Student: The target is a bacterial EthD domain-containing protein: MNLIVLYPQPENVEKFESDYSTHKKLLHDKMNIPMDQKPYTITKFLSGPNGKPQYFQMFTMPFNSAEELEKALSSPAMQEVAADANRISSGGAPTILIGKSS

The starting binder is a nanobody: QVQLQESGGGLVQPGGSLRLSCIASGRTSSIKSIGWFRQVPGKERTFVSGIRWSGGNTYYVNSVKGRFTISRDRAKNTVYLQMNSLKPEDTAVYYCAASTRTRIFGYWGQGTQVTVSS

Predicted complex (target, then binder):
Amino acid sequence: MNLIVLYPQPENVEKFESDYSTHKKLLHDKMNIPMDQKPYTITKFLSGPNGKPQYFQMFTMPFNSAEELEKALSSPAMQEVAADANRISSGGAPTILIGKSS
Amino acid sequence: QVQLQESGGGLVQPGGSLRLSCIASGRTSSIKSIGWFRQVPGKERTFVSGIRWSGGNTYYVNSVKGRFTISRDRAKNTVYLQMNSLKPEDTAVYYCAASTRTRIFGYWGQGTQVTVSS
């Protein structure tokens, strides 16, 4: 099971990158992830023939089950992480998706 | 889509109390959580408190713990923020915002002013 967060194109890329660095520290703190571990991937989308894509960045975090994913999302402290994800996303509210890899 | 409207702001002396209300309408079945945010002119909005719609789990940032209480009345689609022991630093425009299944705090109210001054 994958938790996916999509960020729209930000108003200022340099500011977003700085804010996202701080955001990752908050995520590690609230999910009790050691700072030297990254159990997630970050994908930045490239411009194509028709210009910039709708999304700038994708966060992907795998979970062993839907139950573990829902437990993480339901934790009280994740509300602060969610608020911070919205704060840094100057291009609009992030999209959250849940998916399976095949 | 979700529409949100705040009310209950006003002028109050330090040490006083106010209760803010956030009424949700529209596709309210899609709401996963409601959060309160506040904004001082010239600064970014900051998270204050949140409540999950199902189960009712609450969260407070440290600066308001013990003074503010978030609650919900599901029958009225309303979230409340009871603010006690108010301080001048609590002065801000207060917003409620909703997260849905697919959007992280994607829906916002228009805000209500809270002013704490002697």
């Amino acid at each position: 099971m994958n938790l996916i967060v999509l960020y729209p194109q930000p108003e200022n890329v340099e500011k977003f990158e700085s804010d996202y660095s701080t955001h990752k520290k908050l995520l590690h703190d609230k999910m009790n992830i050691p700072m030297d571990q990254k159990p997630y991937t970050i994908t930045k989308f490239l411009s194509g023939p028709n210009g910039k894509p709708q999304y700038f960045q994708m966060f992907t975090m795998p979970f062993n089950s839907a139950e573990e994913l829902e437990k993480a999302l339901s934790s009280p402290a994740m509300q602060e992480v969610a608020a911070d994800a919205n704060r840094i996303s100057s291009g609009g509210a992030p999209t959250i998706l849940i998916g399976k890899s095949s | 889509q979700v529409q949100l409207q705040e009310s209950g702001g006003g002028l109050v002396q330090p040490g006083g109390s106010l209760r803010l209300s956030c009424i949700a309408s529209g596709r309210t079945s899609s709401i996963k959580s409601i959060g309160w945010f506040r904004q001082v002119p010239g600064k970014e909005r900051t998270f204050v408190s949140g409540i999950r719609w199902s189960g009712g789990n609450t969260y407070y940032v440290n600066s308001v713990k013990g003074r503010f209480t978030i609650s919900r009345d599901r029958a009225k689609n309303t979230v409340y923020l009871q603010m006690n022991s108010l301080k001048p630093e609590d002065t801000a425009v207060y917003y409620c915002a909703a997260s849905t299944r697919t959007r992280i705090f994607g829906y916002w109210g228009q805000g209500t002013q809270v002013t704490v001054s002697s």

Where do they meet?

Tutor: On a helical stretch of the target, roughly Glu70 to Arg87, and the neighbouring Pro94 to Ile96. The binder uses its CDR2 and CDR3 loops and some framework residues. Numbering is sequential along each chain, with no antibody scheme. All structures and outcomes here are computed predictions, not assay results. Each mutant is compared with the parent, the best design so far.

Student: Binder Arg52 makes a salt bridge with target Glu70, Gly56 has no steady contact, and Ile104 packs against target Val5, Ala82, Pro94 and Ile96. How does binding shift with R52T, G56D and I104P?

Tutor: Predicted binding falls sharply, and no reliable pose emerges. Proline lacks an amide hydrogen, so it may disrupt Ile104's backbone pairing with Pro94, but any of the three could contribute.

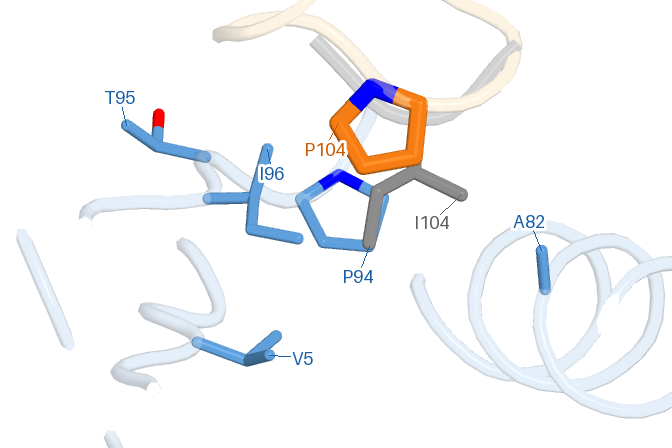
I104P laid onto the parent's pose near target Val5, Ala82, Pro94 and Ile96, with the old side chain gray, the new orange and the target blue. The close-ups each come from a single predicted structure, whose polar contacts are dashed; the text goes by what most predictions agree on, which may be fewer bonds.

Student: Binder Ile51's backbone hydrogen-bonds to target Gln79, and Arg101 grazes target Ile96. Is I51F with R101K worth pursuing?

Tutor: No, it is predicted to bind far worse, with no dependable placement. The parent's contacts don't explain why.

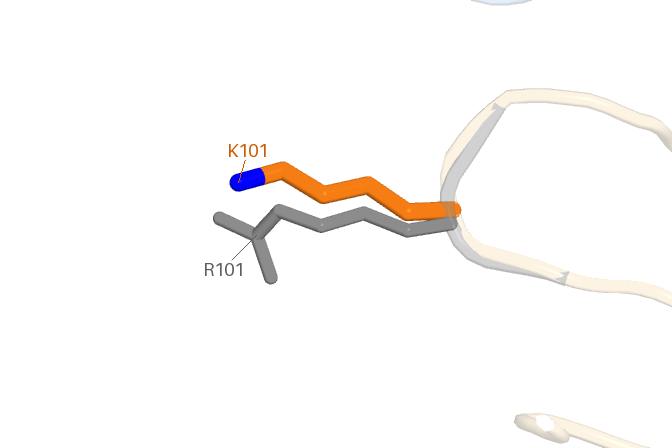
R101K laid onto the parent's pose, with no target residue close enough to draw.

Student: Binder Asn57 has a backbone hydrogen bond to target Gln79, while Tyr59 covers Pro76, Ala77, Gln79 and Glu80 and hydrogen-bonds to Glu80. Do N57K and Y59H weaken or strengthen the association?

Tutor: They greatly weaken it in the prediction, leaving the pose uncertain. Long lysine or polar histidine may fit this helix poorly.

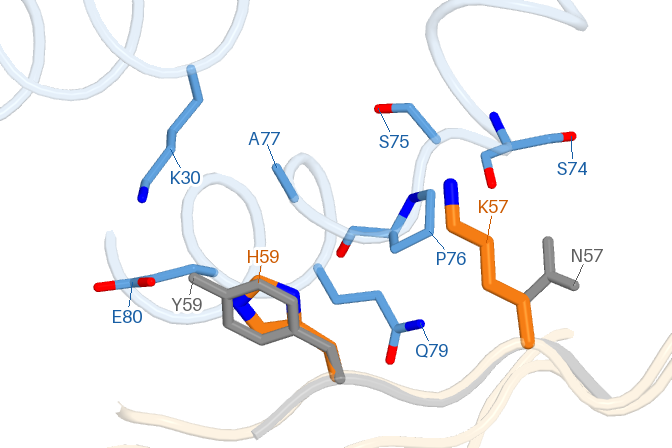
N57K and Y59H laid onto the parent's pose near target Pro76, Gln79 and Glu80.

Student: Should Y59T with G106M be avoided? It replaces that tyrosine and a glycine skimming target Ala93.

Tutor: Yes, computed binding drops steeply, without a trustworthy pose. Methionine might crowd CDR3, though its effect is inseparable from threonine's.

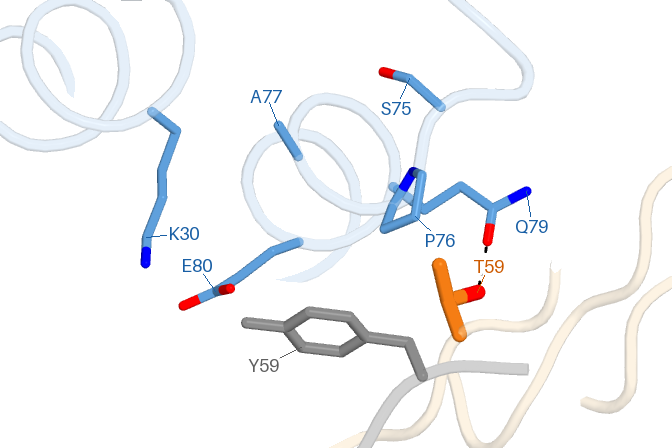
Y59T near target Pro76, Gln79 and Glu80.

Student: Binder Arg52 pairs with target Glu70, Arg103 hydrogen-bonds to Thr95, and Phe105 lies against Ala82, Ala83 and Asn86. What shift comes with R52L, R103H and F105L?

Tutor: A large predicted fall, with no settled pose. Leucine may cover the alanines less well than a flat ring, but no mutation is isolated.

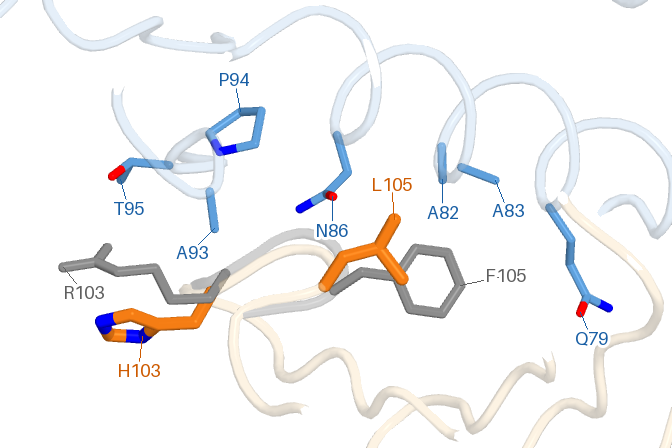
R103H and F105L laid onto the parent's pose near target Ala82, Ala83, Asn86 and Thr95.

Student: Binder Lys32 has no steady contact, while Asn57 and Tyr59 meet the target around Gln79. Are K32Y, N57S and Y59V worth pursuing together?

Tutor: Yes, predicted binding improves, and this becomes the parent. Tyr32 packs on target Leu73. Ser57 keeps the Gln79 bond and adds one to Ser74's backbone. Val59 still covers Pro76, Gln79 and Glu80, though the Glu80 hydrogen bond goes, as does binder Phe47's contact with Gln79. The new contacts plausibly outweigh the losses, but the credit is shared.

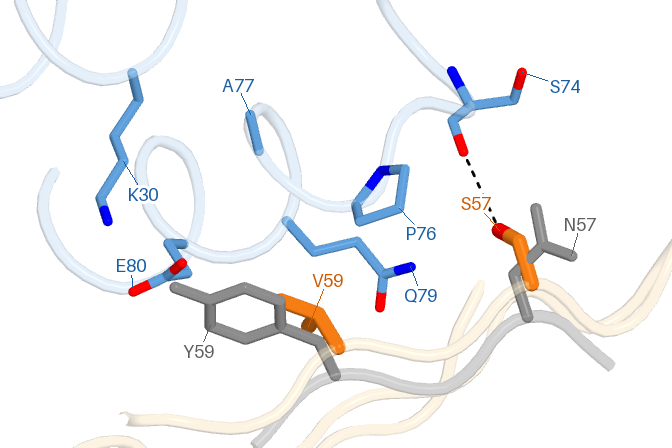
N57S and Y59V near target Ser74, Pro76, Gln79 and Glu80.

Student: Binder Val59 rests on that helix, Arg101 brushes target Ile96, and Ile104 sits among Ala82, Pro94 and Ile96. Do V59Y, R101Y and I104L strengthen or weaken the association?

Tutor: They weaken it in the model. Tyr59 hydrogen-bonds to target Lys30 and Glu80, Tyr101 hardly makes contact, and Leu104 keeps isoleucine's partners. Those contacts don't explain the loss, so extra hydrogen bonds are no guarantee.

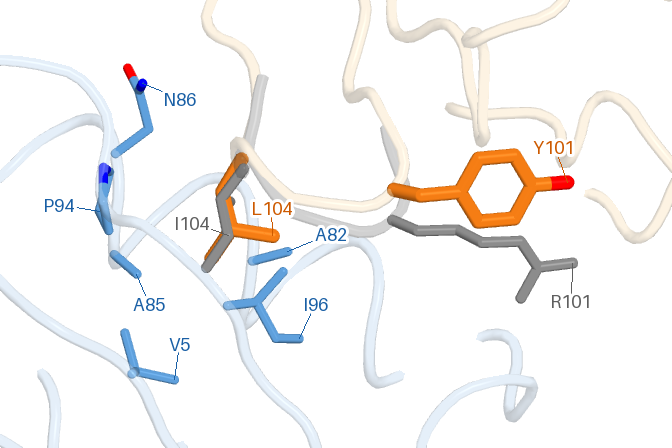
I104L and R101Y near target Ala82, Pro94 and Ile96.

Student: Binder Thr58 grazes target Pro76 and Gln79, and Phe105 covers Ala82, Ala83 and Asn86. Should T58D with F105Y be avoided?

Tutor: Yes, expected binding drops heavily, although both residues keep the same contacts. Placing a charge or hydroxyl near nonpolar surface may be costly, but that is a guess.

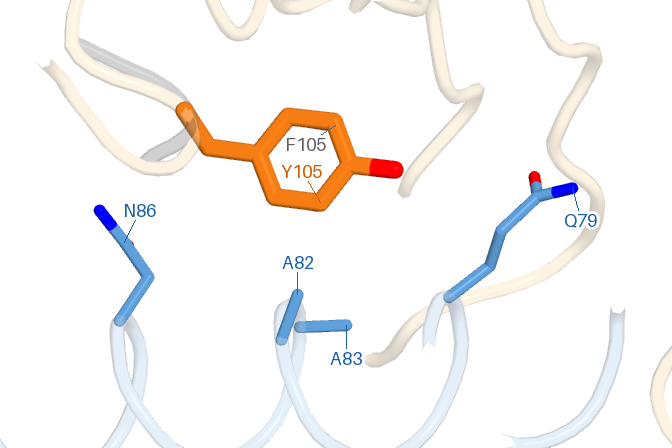
F105Y near target Ala82, Ala83 and Asn86.

Student: Binder Gly50 only just reaches target Gln79. How does G50K shift binding?

Tutor: Far downward in the prediction, with no credible pose. This mutation comes alone, and suggests there is little room here for a side chain.

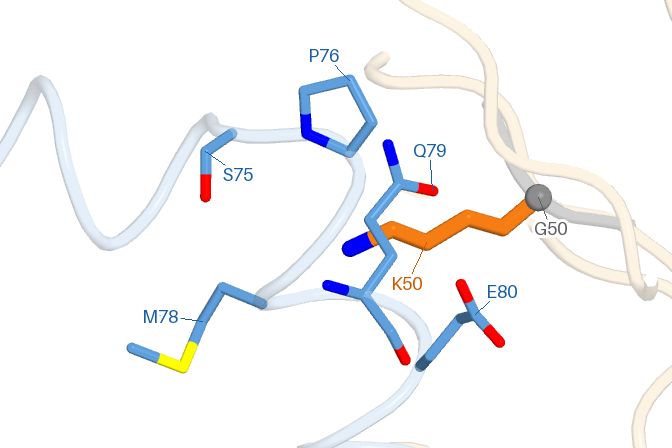
G50K laid onto the parent's pose near target Pro76, Gln79 and Glu80.

Student: Binder Ser57 hydrogen-bonds to target Ser74 and Gln79. Is S57Y worth pursuing?

Tutor: No, it is predicted to bind worse. Tyr57 loses both bonds and merely brushes the target, although binder Arg52 gains a bond to Ser74. The ring is probably too bulky to sit as close as serine.

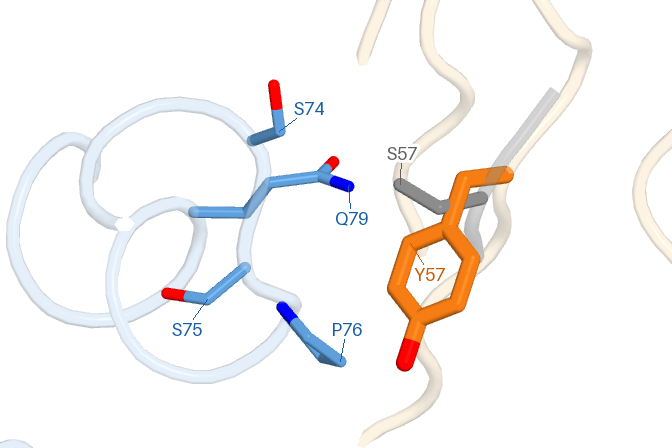
S57Y near target Ser74, Pro76 and Gln79.

Student: In this parent, binder Arg103 only skims target Ala93, Pro94 and Thr95. Does R103K weaken or strengthen the association?

Tutor: It strengthens the modelled association and is carried forward. Lys103 hydrogen-bonds to Thr95. The charge is unchanged, so lysine's smaller tip may simply fit the strand better.

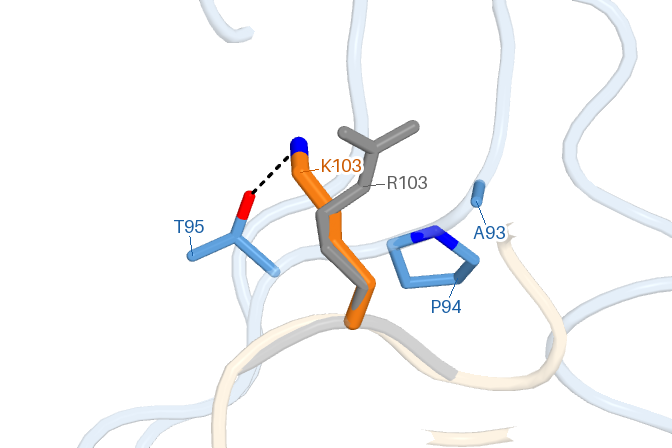
R103K near target Ala93, Pro94 and Thr95.

Student: Binder Thr58 grazes target Pro76, and Ile104 nestles among Val5, Ala82, Pro94 and Ile96. Should T58M with I104S be avoided?

Tutor: Yes, predicted binding drops a long way. Met58 stays peripheral. Ser104 keeps the backbone bonds and adds a hydrogen bond to Ala82, but packs only against Ile96. Lost hydrophobic packing is the likeliest cause, though it isn't isolated.

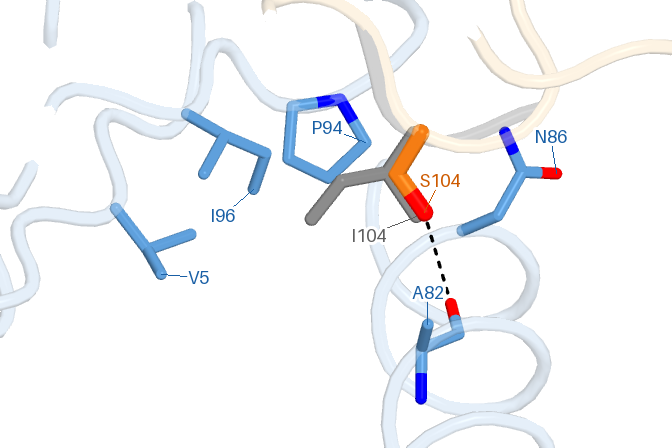
I104S near target Val5, Ala82, Pro94 and Ile96.

Student: Binder Gly50 lies by target Gln79, and Phe105 on Ala82, Ala83 and Asn86. Which way do G50W and F105G shift binding?

Tutor: Steeply down in the prediction, with the pose unresolved. Tryptophan probably crowds position 50, while glycine removes the ring covering the alanines.

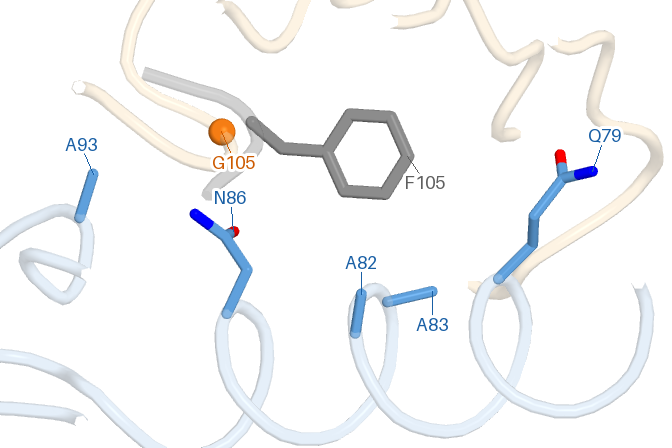
F105G laid onto the parent's pose near target Ala82, Ala83 and Asn86.

Student: Binder Gly50, Ile51 and Val59 all meet target Gln79, with Val59 also on Pro76 and Glu80. Are G50I, I51L and V59N worth pursuing?

Tutor: No, computed binding is far worse and no firm pose appears. Bulk at 50 is again suspect, and asparagine may suit Pro76 less than valine does.

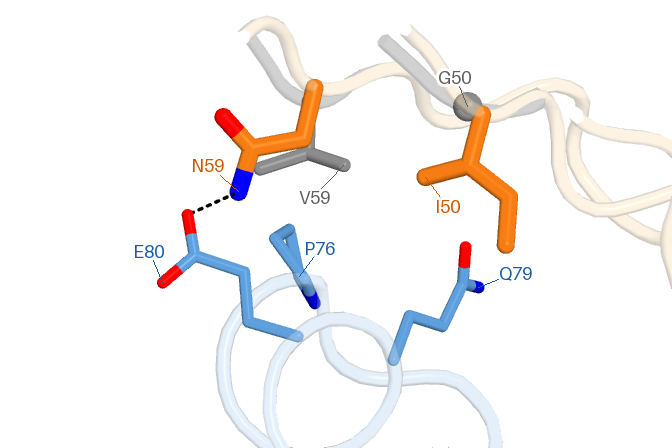
G50I and V59N near target Pro76, Gln79 and Glu80.

Student: In the current parent, binder Tyr32 hydrogen-bonds to target Glu70. Does Y32W strengthen or weaken the association?

Tutor: Neither, as predicted binding is about the same, so tyrosine stays. Trp32 packs on target Leu73, perhaps offsetting the lost bond.

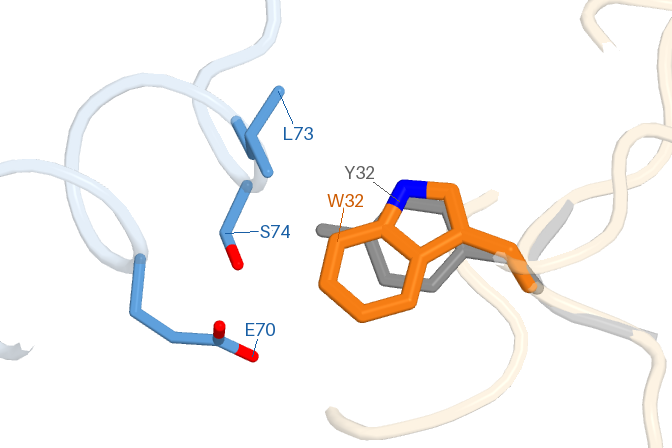
Y32W near target Glu70, Leu73 and Ser74.

Student: Binder Ile51's backbone bonds to target Gln79, Ser57 now lightly touches Ser74 and Gln79, and Gly106 skims Ala93. Should I51P, S57T and G106A be avoided?

Tutor: As a set, yes. Predicted binding plunges, with no reliable placement. Proline could distort the backbone that holds Gln79, but the other two may matter.

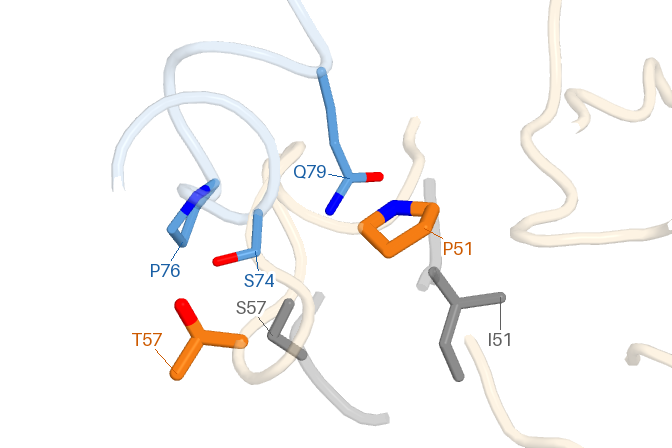
I51P and S57T laid onto the parent's pose near target Ser74, Pro76 and Gln79.

Student: Binder Gly50 and Ile51 adjoin target Gln79, and Arg101 brushes Ile96. How does binding shift with G50Y, I51R and R101K?

Tutor: The prediction shifts far downward, without a convincing pose. That fits crowding at 50, although I51R and R101K could contribute.

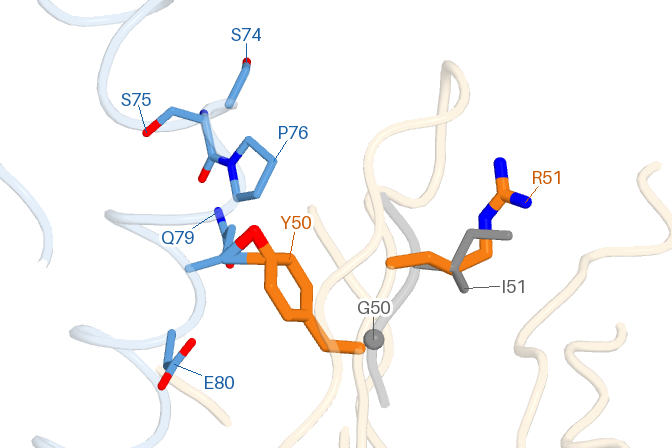
G50Y and I51R near target Pro76, Gln79 and Glu80.

Student: Binder Arg52 now packs on target Ser74 without its salt bridge, and Thr58 grazes Pro76. Is R52I with T58L worth pursuing?

Tutor: Yes, it is predicted to bind better and becomes the parent. Ile52 packs on both Ser74 and Gln79, while Leu58 makes only glancing contact. Swapping an unpaired charge for compact packing may help, though neither mutation appears alone.

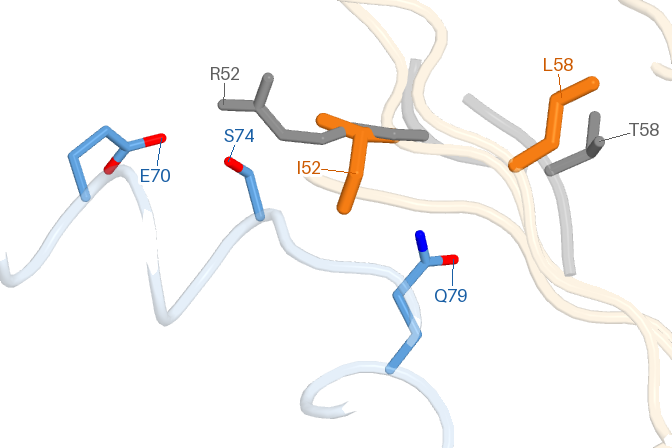
R52I and T58L near target Glu70, Ser74 and Gln79.

Student: Which design is best overall?

Tutor: That one, carrying K32Y, R52I, N57S, T58L, Y59V and R103K. It is predicted to bind far better than the start, with a confidently modelled interface. Its sequence is: QVQLQESGGGLVQPGGSLRLSCIASGRTSSIYSIGWFRQVPGKERTFVSGIIWSGGSLVYVNSVKGRFTISRDRAKNTVYLQMNSLKPEDTAVYYCAASTRTKIFGYWGQGTQVTVSS

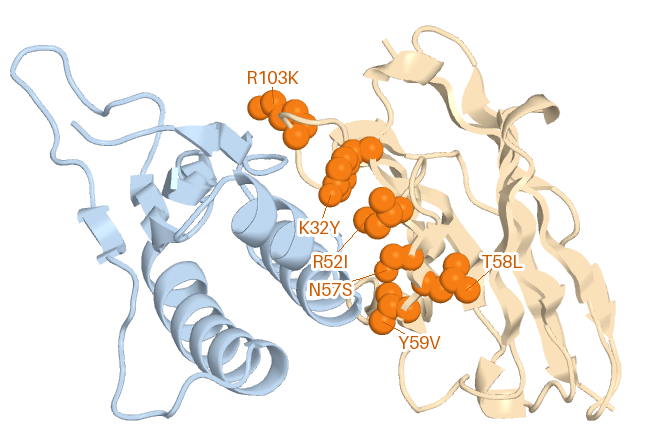
The final complex, with the target pale blue, the binder pale orange and side chains that differ from the start as orange spheres.

Student: What does this target want from a binder?

Tutor: The predictions favor a CDR3 whose backbone, at binder Thr102 and Ile104, pairs with target Ile96 and Pro94. Hydrophobic Ile104 fills the patch by Val5 and Ala82, Phe105 covers Ala82, Ala83 and Asn86, and Lys103 reaches Thr95.

Around target Gln79 they favor compact binder residues: glycine at 50, isoleucine at 51 and 52, serine at 57 and valine at 59. Either tyrosine or tryptophan serves at 32. In the framework, Phe37 and Phe47 pack on target Ala83, and Glu44 forms salt bridges with Lys15 and Arg87, though none of these is varied.

The predictions argue most directly against lysine at 50 and tyrosine at 57. Other bulk at 50 and replacements for Ile51, Ile104 or Phe105 also look risky, but that evidence comes only from combined mutations.